Designing an antibody Fv against a bacterial YCII-related protein

The target is a bacterial YCII-related domain-containing protein, possibly just one domain of it, with this sequence: MFIIDLKYIVPLEQLDEHMAAHVKYLDKYYKADVFIMSGRKVPRTGGIILAQADSKEILEKIIADDPFHQHKLAKFTITEFIASQSHPDLKGLIR

The binder is an antibody Fv, which starts as: VH: QVQLVQSGAEVKKPGSSVKVSCKASGYSITDDFTHWVRQAPGQGLEWIGWILLKHGLTEYNEKFKGKATITADESTNTAYMELSSLRSEDTAVYYCARGDFETWLDYWGQGTLVTVSS VL: DIQMTQSPSTLSASVGDRVTITCRSSQSFLDSNGYNNLEWYQQKPGKAPKLLIYKVSNLQSGVPARFSGSGSGTEFTLTISSLQPDDFATYYCFQASRRGKTFGQGTKVEVK

Predicted complex (target, then binder):
């Protein structure tokens, strides 16, 4: 399991210009069962994505497809963890 | 425009294998999902699996795990499905179909009839 | 896996009729955005299926406006407002979720 932390490094107006393309990117990798949950930080300084992938290397390539990465709008940090506990309703989402 | 063209009909003996091709034009198969679906004679549609070639990602219907192998070749813009250990029950028309970020099965190939008979 | 059940299995109709086909799922399904990934296809004998409707109610490009989709939860409908000669075909619903990708068994719309 992985946490992808996005730290925005440009004004929000520039992020919003690429938001539609970013959402399409997210939808693709939700369809591929890579992304499990995502959202904006409070306050809106970045975002968080909960992901599953066979390796960190595969996930790094998937991150490189993100318009926010391609246009250098955010810094991406990946933390790997082992999901030792989860709410029962999430068990069917985690592989 | 978007078009998927499949390989021709195959007649196979039980226990053999078959590899069906699906050549895409009008888009790159690397960035979109390619699905495989089958339809036995006089029957409904059954989803087999998909590939997202860019990162080597696949998903299979549990029924077809170990039976079907889905691959793709970026250089020829072609997806493939191989069926192993063929049985008469595998006689069907096999379709490839594209999926994008919004739609699941928006453009379909013309289908490939695979007949398994002794 | 989510089961998709269509009704009726066969429907006899005349040109000009309003046709309604129902698709029921065994449980609810939502994508990451809270939408049902439910699609409708038309298939004529010897031909590949053709996408009509995606995400319950969105009309695919090039599909006549007489086709519409609706529904929520576990019940979804395809409606043909005024049946045309070209519409005699078999119709399939399809759902995609983490619990599988499944078609309904089909509804054959035939000449009365």
């Amino acid at each position: 399991m992985f946490i992808i932390d996005l730290k925005y490094i440009v004004p929000l107006e520039q992020l919003d210009e690429h938001m539609a393309a970013h959402v399409k990117y997210l939808d693709k990798y939700y369809k591929a069962d890579v992304f499990i949950m995502s959202g904006r930080k409070v306050p809106r300084t970045g975002g968080i994505i909960l992901a599953q992938a066979d390796s960190k290397e595969i996930l790094e390539k998937i991150i490189a497809d993100d318009p926010f990465h391609q246009h250098k709008l955010a810094k991406f940090t990946i933390t790997e963890f082992i999901a030792s506990q989860s709410h029962p309703d999430l068990k069917g989402l985690i592989r | 425009q978007v078009q998927l063209v499949q390989s021709g009909a195959e007649v196979k003996k039980p226990g053999s294998s078959v590899k069906v091709s699906c050549k895409a034009s009008g888009y790159s198969i690397t960035d979109d999902f390619t699905h495989w679906v089958r339809q036995a004679p006089g029957q409904g549609l059954e989803w087999i699996g998909w590939i997202l070639l860019k990162h080597g990602l696949t998903e299979y219907n549990e029924k077809f795990k170990g039976k079907a192998t889905i691959t793709a070749d970026e250089s020829t813009n072609t997806a493939y499905m191989e069926l192993s250990s063929l049985r008469s029950e595998d006689t069907a028309v096999y379709y490839c179909a594209r999926g994008d970020f919004e739609t699941w099965l928006d453009y379909w190939g013309q289908g490939t009839l695979v007949t398994v008979s002794s | 896996d989510i089961q998709m059940t269509q009704s009726p299995s066969t429907l006899s109709a005349s040109v000009g009729d309003r046709v309604t086909i129902t698709c029921r799922s065994s449980q609810s399904f939502l994508d990451s955005n809270g939408y049902n990934n439910l699609e409708w296809y038309q298939q004529k004998p010897g031909k590949a299926p053709k996408l009509l409707i995606y995400k319950v109610s969105n009309l695919q490009s090039g599909v006549p406006a007489r086709f519409s989709g609706s529904g929520s939860g576990t019940e979804f409908t395809l409606t043909i407002s005024s049946l045309q000669p070209d519409d005699f075909a078999t119709y399939y619903c399809f759902q995609a979720s983490r619990r599988g990708k499944t078609f309904g068994q089909g509804t054959k719309v035939e000449v009365k």

The site centres on a helical stretch of the target that includes Lys24, Asp27, Lys28, Tyr29, Tyr30, Lys31 and Ala32. Beside it lie the helical residues Lys61, Ile62 and Asp65, and Leu93 in a loop near the C-terminus. At the outset, VH covers most of this surface, while VL meets Asp27, Tyr30 and Leu93. Residues are numbered sequentially along each chain, without an antibody numbering scheme.

Every structure and binding outcome here is a computational prediction, and none has been measured. Each candidate makes one substitution in the working design, the best so far, and is compared with it.

What does VL R98I do in CDR-L3? Predicted affinity stays about level, so Arg98 remains. The arginine rests against the target's Leu93, and isoleucine keeps that contact while also touching the target's Asp33. Elsewhere, VH Leu57 comes up against the target's Tyr29. These additions bring no clear benefit, and the positive charge appears dispensable.

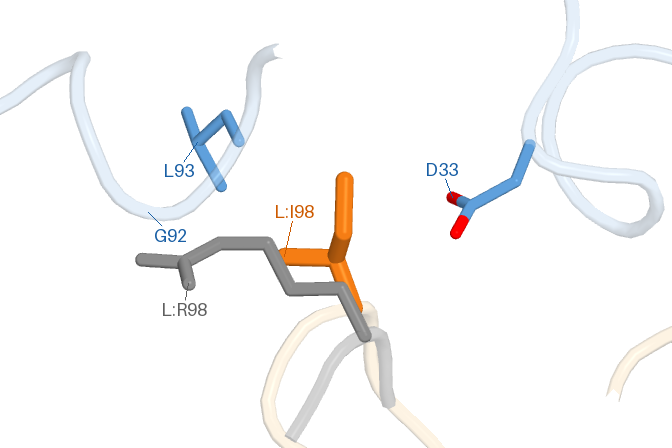
VL R98I is shown near the target's Asp33, Gly92 and Leu93, with the old side chain gray, the new one orange and target residues blue, as in every close-up. The close-ups each come from a single predicted structure, whose polar contacts are dashed; a bond that most other predictions lack is treated as absent in the text.

How does VH L52R fare in CDR-H2? It is expected to hurt badly and is dropped. Leu52 lies against the target's Lys28, whereas the arginine variant cannot be placed on the target with confidence. There are no reliable new contacts to read, but a long, positively charged side chain is plausibly a poor neighbour for that lysine.

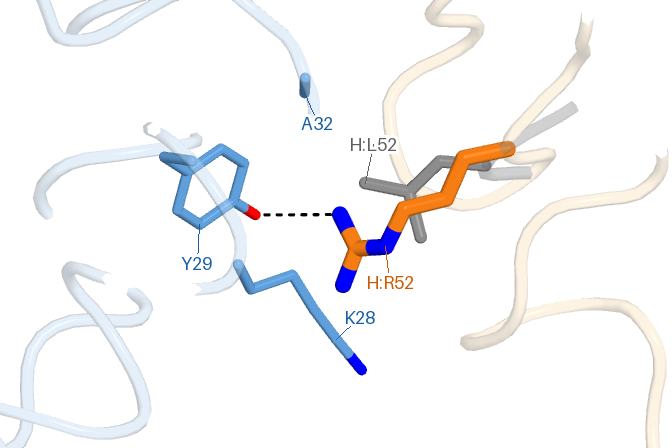
VH L52R is shown with the target's Lys28, Tyr29 and Ala32.

What happens with VH D31N in CDR-H1? Little change in binding is predicted, and Asp31 stays. Both aspartate and asparagine make a backbone hydrogen bond with the target's Lys28. An acid near a lysine can look important, yet here the interaction survives removal of the charge.

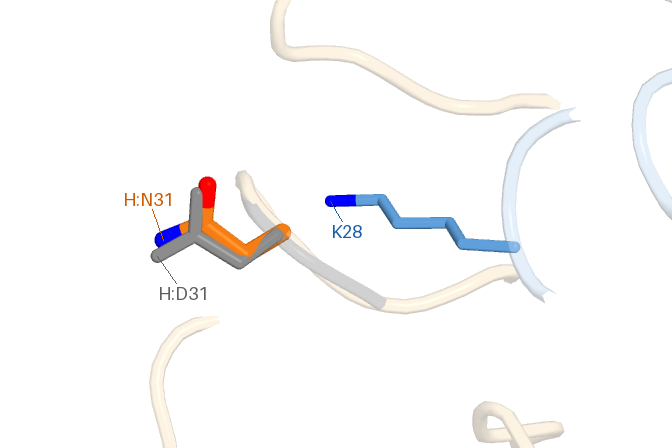
VH D31N is shown beside the target's Lys28.

What is the effect of VL N33R in CDR-L1? Predicted affinity rises, and this candidate becomes the working design. Asn33 offers a hydrogen bond to the target's Asp27. Arginine forms a salt bridge with the same acid and also reaches the target's Val23. The gain probably comes from pairing opposite charges with a side chain long enough to cover some nonpolar surface too.

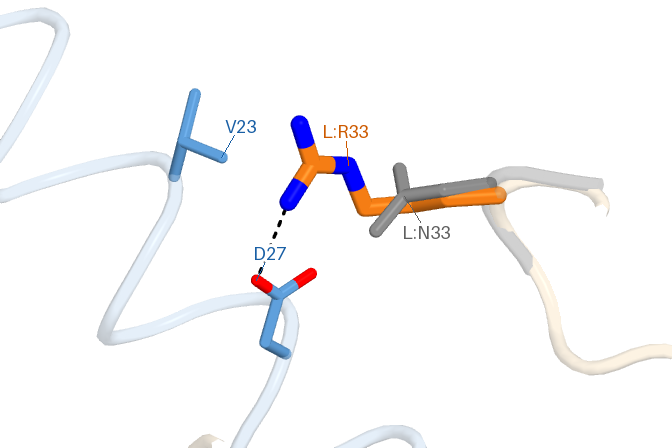
VL N33R is shown with the target's Val23 and Asp27.

How does VH L52M compare? It is expected to make no real difference, so Leu52 is kept. Methionine preserves the contact with the target's Lys28 and extends to Tyr29, while VL Arg98 gains a hydrogen bond to the backbone of the target's Phe35. A flexible, nonpolar residue near leucine's size seems to be an acceptable stand-in.

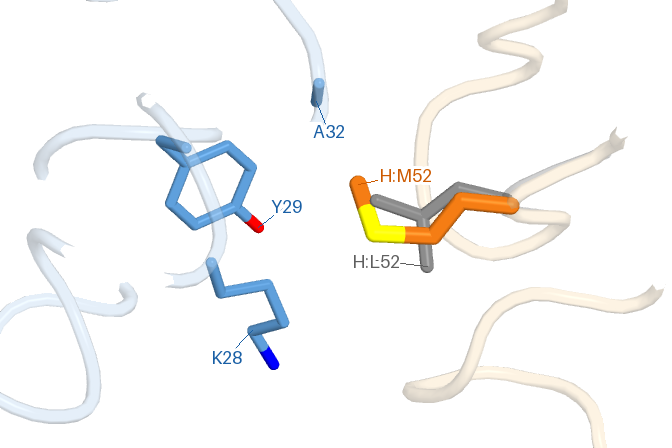
VH L52M is shown among the target's Lys28, Tyr29 and Ala32.

What follows from VL R33I? Predicted affinity falls, and Arg33 stays. Isoleucine gives up the salt bridge and the contact with the target's Val23, and only grazes Asp27. VL Ser32 also leaves the target's Tyr30, although VH Phe101 now touches Asp27. A short hydrocarbon has no way to pair with a carboxylate, which supports the view that charge and reach matter here.

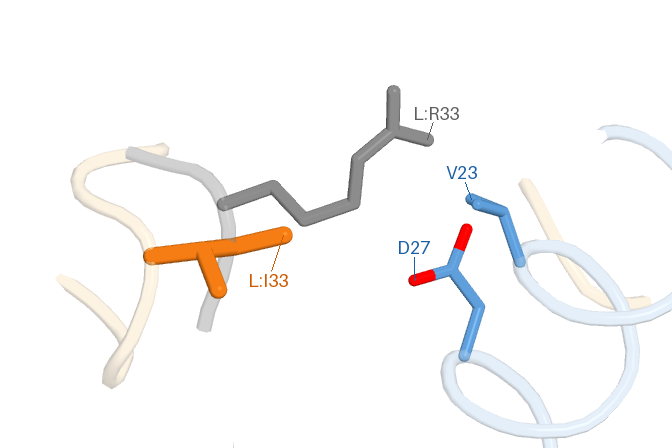
VL R33I is shown with the target's Val23 and Asp27.

What does VH D100F do in CDR-H3? A steep drop in affinity is predicted, and the candidate is set aside. Asp100 takes part in a backbone hydrogen bond with the target's Lys31. With phenylalanine, no dependable bound arrangement emerges. The ring may crowd the loop or alter its shape, though contacts cannot confirm this.

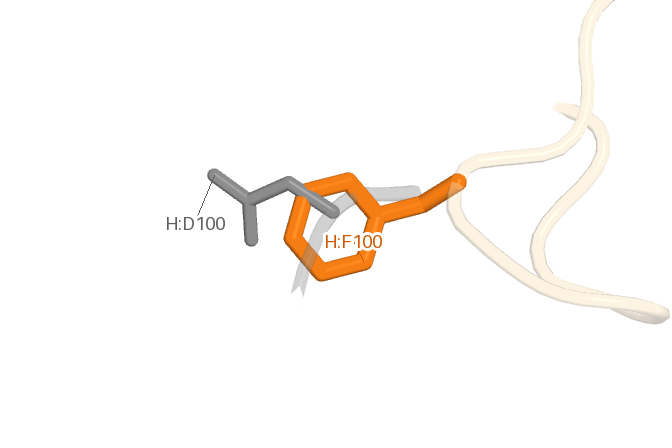
VH D100F is shown with no target residue near enough to be drawn.

What comes of VL S32N in CDR-L1? Predicted binding is essentially unchanged, so Ser32 remains. Serine sits against the target's Tyr30, and asparagine does the same while adding a hydrogen bond to Asp27. VL Arg33 already engages that acid, so another partner may have little to add.

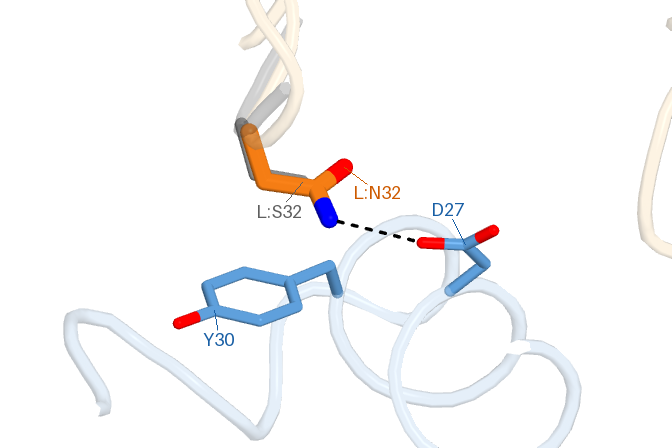
VL S32N is shown beside the target's Asp27 and Tyr30.

How does VH D100E fare? This substitution is expected to hurt severely, and it is not kept. Glutamate retains the charge of aspartate and adds just one methylene group, yet the complex with its backbone bond to the target's Lys31 is no longer confidently modelled. Since phenylalanine behaves likewise, added size looks a likelier cause than a change of charge.

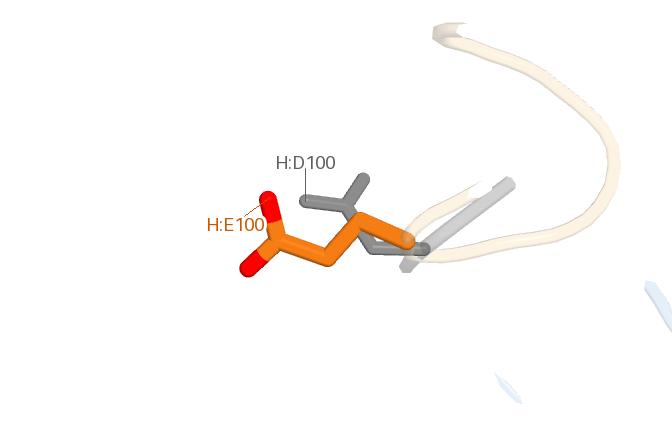
VH D100E is laid onto the earlier design's pose, with no target residue near enough to be drawn.

What is the result of VH H55V in CDR-H2? It is expected to help, and it joins VL N33R in the working design. His55 hydrogen bonds to the target's Tyr29 and Asp65 and lies against Tyr29, Lys61 and Ile62. Valine loses the hydrogen bonds but keeps the packing. In addition, VH Leu52 now meets the target's Tyr29, and VH Leu57 meets its Ile58. A compact nonpolar residue may let the loop settle onto this hydrophobic patch, outweighing the lost polar bonds.

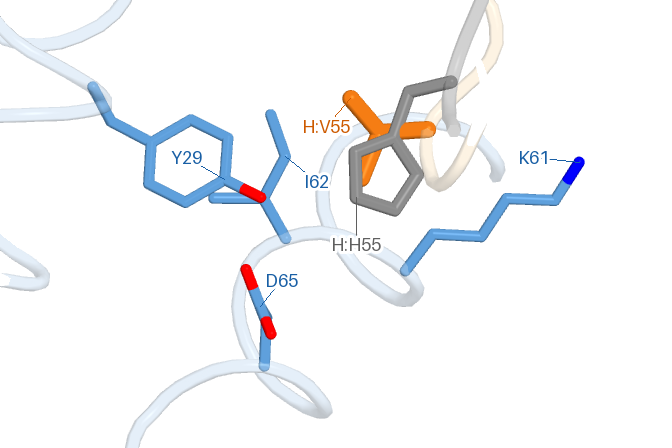
VH H55V is shown with the target's Tyr29, Lys61, Ile62 and Asp65.

What does VH E102Q change in CDR-H3? Predicted affinity hardly moves, and Glu102 is retained. Glutamate and glutamine each only brush the target's Lys31. With so little direct contact, the charge seems to count for little in this design.

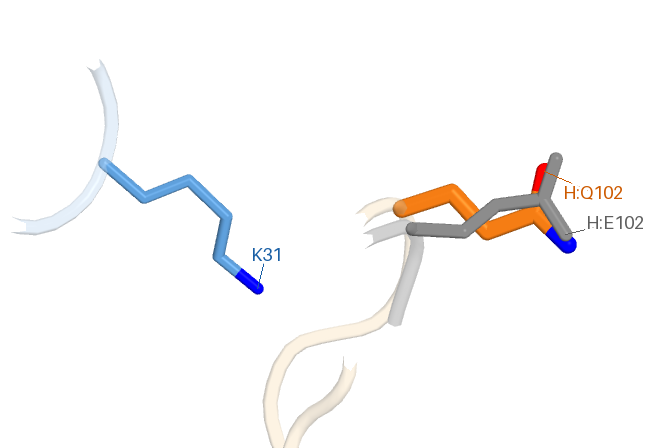
VH E102Q is shown near the target's Lys31.

How does VL R98K compare? The prediction is about the same binding, so Arg98 stays. In the current working design, arginine forms a salt bridge with the target's Asp33, hydrogen bonds to the backbone of Gly92 and Leu93, and rests on Leu93. Lysine keeps all of this except the bond to Gly92, which appears to be expendable.

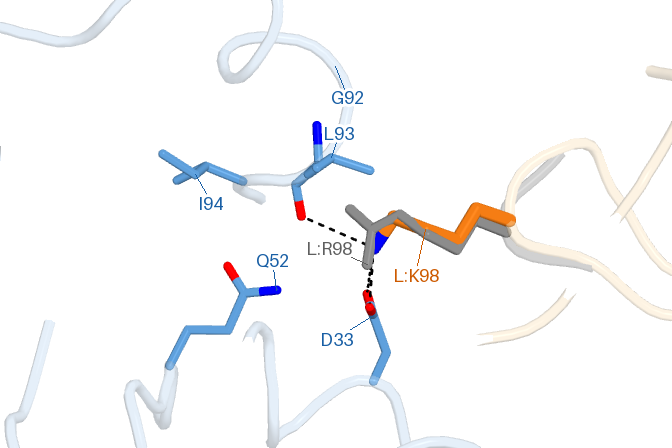
VL R98K is shown with the target's Asp33, Gln52, Gly92, Leu93 and Ile94.

What happens with VH D31S? No appreciable change in affinity is expected, and Asp31 is left in place. Serine maintains the backbone hydrogen bond with the target's Lys28, just as asparagine does. The side chain seems a matter of indifference among these small polar residues.

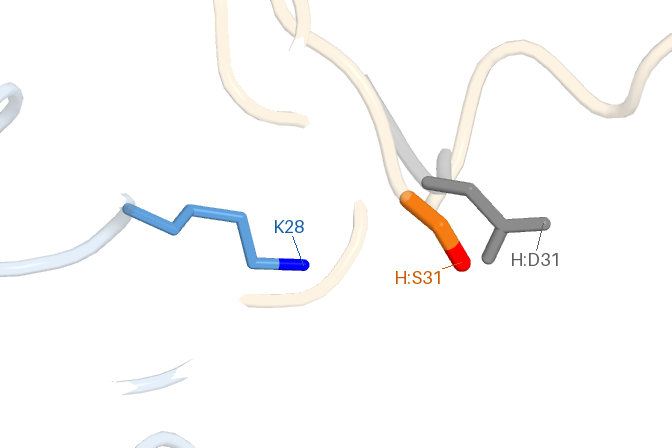
VH D31S is shown beside the target's Lys28.

What is the effect of VL R98Y? Predicted affinity holds roughly steady, and the working design keeps arginine. Tyrosine loses the salt bridge to the target's Asp33 and the bonds to the Gly92 and Leu93 backbone, and VH Leu57 slips off the target's Ile58. What survives is packing against Leu93, shared by every residue tried here. The polar links may add little because exposed groups are about as well satisfied by water.

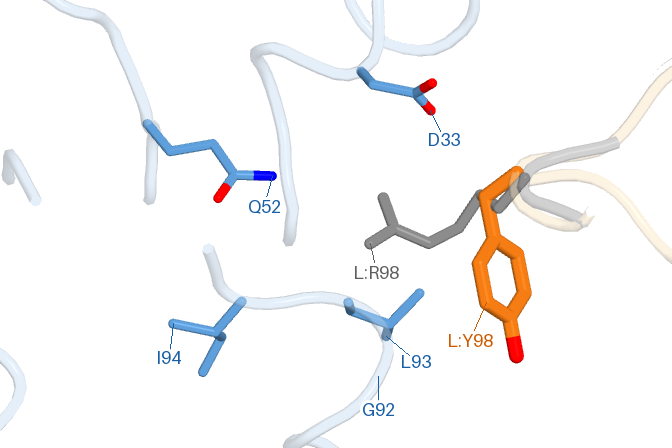
VL R98Y is shown with the target's Asp33, Gln52, Gly92, Leu93 and Ile94.

What does VH D100G do? Predicted affinity rises, and glycine is carried into the working design. The backbone hydrogen bond with the target's Lys31 persists, and the surroundings shift. VH Phe101 reaches the target's Val23, and VH Glu102 gains a backbone hydrogen bond with Asp27. VL Ser32 trades its contact with the target's Tyr30 for a hydrogen bond to the Ile36 backbone. Removing the side chain probably gives CDR-H3 the room or flexibility to fit more closely, consistent with the poor showing of larger residues here.

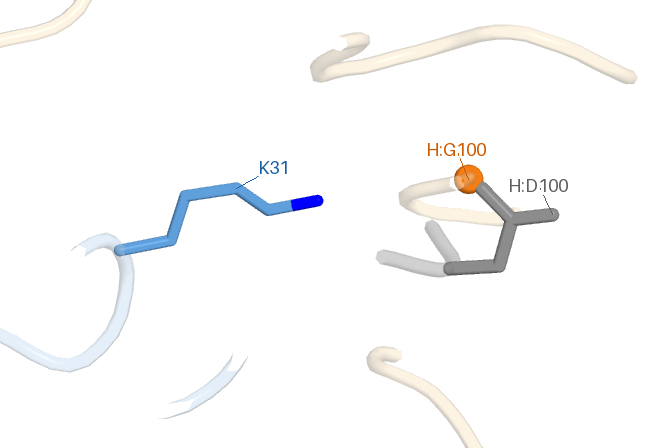
VH D100G is shown with the target's Lys31.

How does VH F101D fare in CDR-H3? It is expected to hurt, so Phe101 stays. The ring lies across the target's Val23, Lys24 and Asp27. Aspartate exchanges this packing for a salt bridge with Lys24 and a backbone hydrogen bond with Lys31. Meanwhile, VH Glu102 loses its bond to the target's Asp27 and sits near it, negative charge beside negative charge, and VL Ser32 moves from Ile36 back to Tyr30. The new ion pair apparently cannot repay the lost aromatic cover and these shifts.

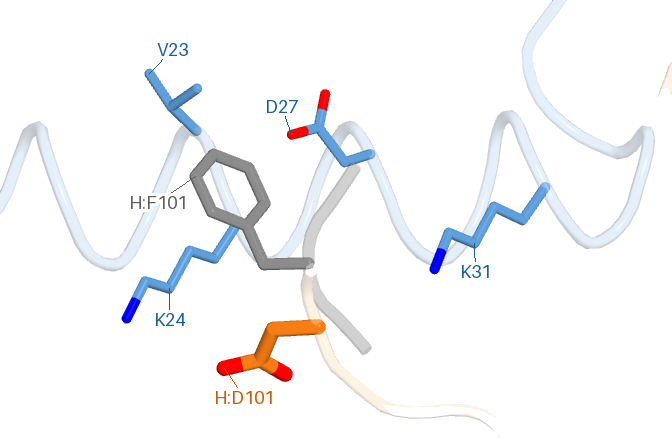
VH F101D is shown with the target's Val23, Lys24, Asp27 and Lys31.

What comes of VH G99M in CDR-H3? Predicted affinity falls, and Gly99 is kept. Glycine scarcely reaches the target's Lys31, while methionine presses against it. However, VH Phe33 loses its own contact with that lysine, and VL Ser32 no longer packs against the target's Ile36. The added side chain seems to displace useful contacts more than it fills empty space.

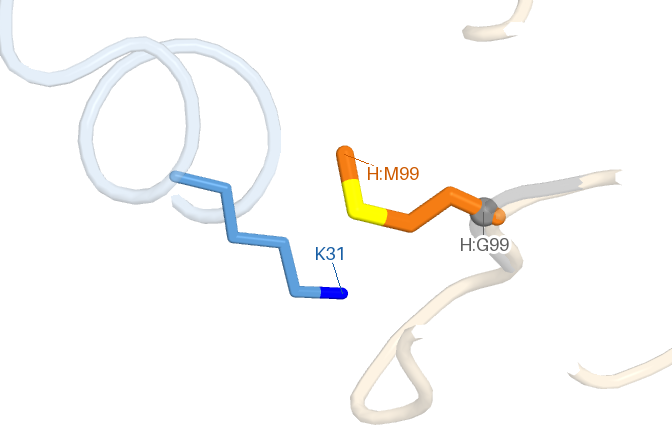
VH G99M is shown beside the target's Lys31.

What is the result of VH L52W? Predicted affinity falls sharply, and Leu52 remains. Like leucine, tryptophan lies against the target's Lys28 and Tyr29, and it adds a hydrogen bond to Tyr29. VL Ser32 also regains the target's Tyr30. But the backbone bonds from VH Asp31 to Lys28 and from VH Glu102 to Asp27 disappear, as does the contact of VH Phe101 with Val23. The bulky ring probably nudges the Fv out of position, so a local gain comes with losses in other loops.

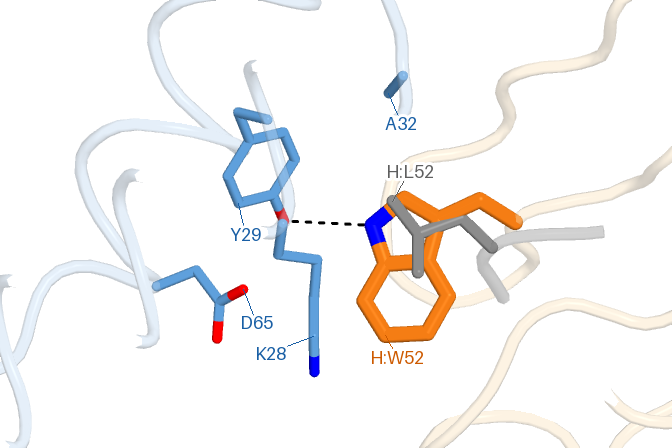
VH L52W is shown with the target's Lys28, Tyr29, Ala32 and Asp65.

The best design overall combines VH H55V/D100G with VL N33R. Its interface is modelled with confidence, and it is predicted to bind far better than the starting Fv.

Its sequences are: VH: QVQLVQSGAEVKKPGSSVKVSCKASGYSITDDFTHWVRQAPGQGLEWIGWILLKVGLTEYNEKFKGKATITADESTNTAYMELSSLRSEDTAVYYCARGGFETWLDYWGQGTLVTVSS VL: DIQMTQSPSTLSASVGDRVTITCRSSQSFLDSRGYNNLEWYQQKPGKAPKLLIYKVSNLQSGVPARFSGSGSGTEFTLTISSLQPDDFATYYCFQASRRGKTFGQGTKVEVK

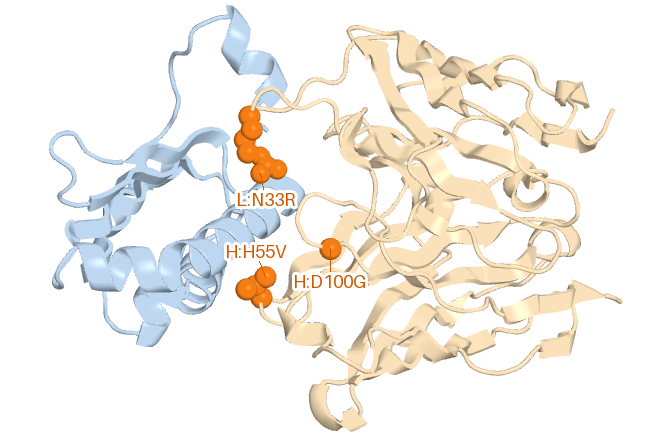
The whole final complex is shown with the target pale blue, the binder pale orange and the side chains that differ from the start as orange spheres.

What does this target want from a binder? The predictions favor a close fit along its helix from Val23 to Ala32. At VL position 33, they favor arginine, which forms a salt bridge with the target's Asp27 and, in the final model, rests on Tyr30. In CDR-H3, they favor glycine at VH positions 99 and 100, followed by the ring of Phe101 over the target's Val23, Lys24 and Asp27. In CDR-H2, they favor a medium nonpolar residue, leucine or methionine, at VH position 52 against the target's Lys28 and Tyr29, and a compact valine at position 55 against Tyr29, Lys61 and Ile62.

Other contacts come from positions that were never varied, so their preferences are unknown. VH Phe33, Trp50 and Trp104 surround the target's Lys28, Lys31 and Ala32, VH Thr103 makes a backbone bond with Lys31, VH Lys54 pairs with Asp65, and VH Leu57 touches Ile58. VH positions 31 and 102 and VL positions 32 and 98 tolerate the substitutions tried.

The predictions argue against added bulk at VH positions 99 and 100, arginine or tryptophan at VH 52, an acid in place of VH Phe101, and a short nonpolar residue at VL 33. Above all, they favor side chains that let neighbouring loops stay seated, since a new hydrogen bond or salt bridge can come at the expense of the fit around it.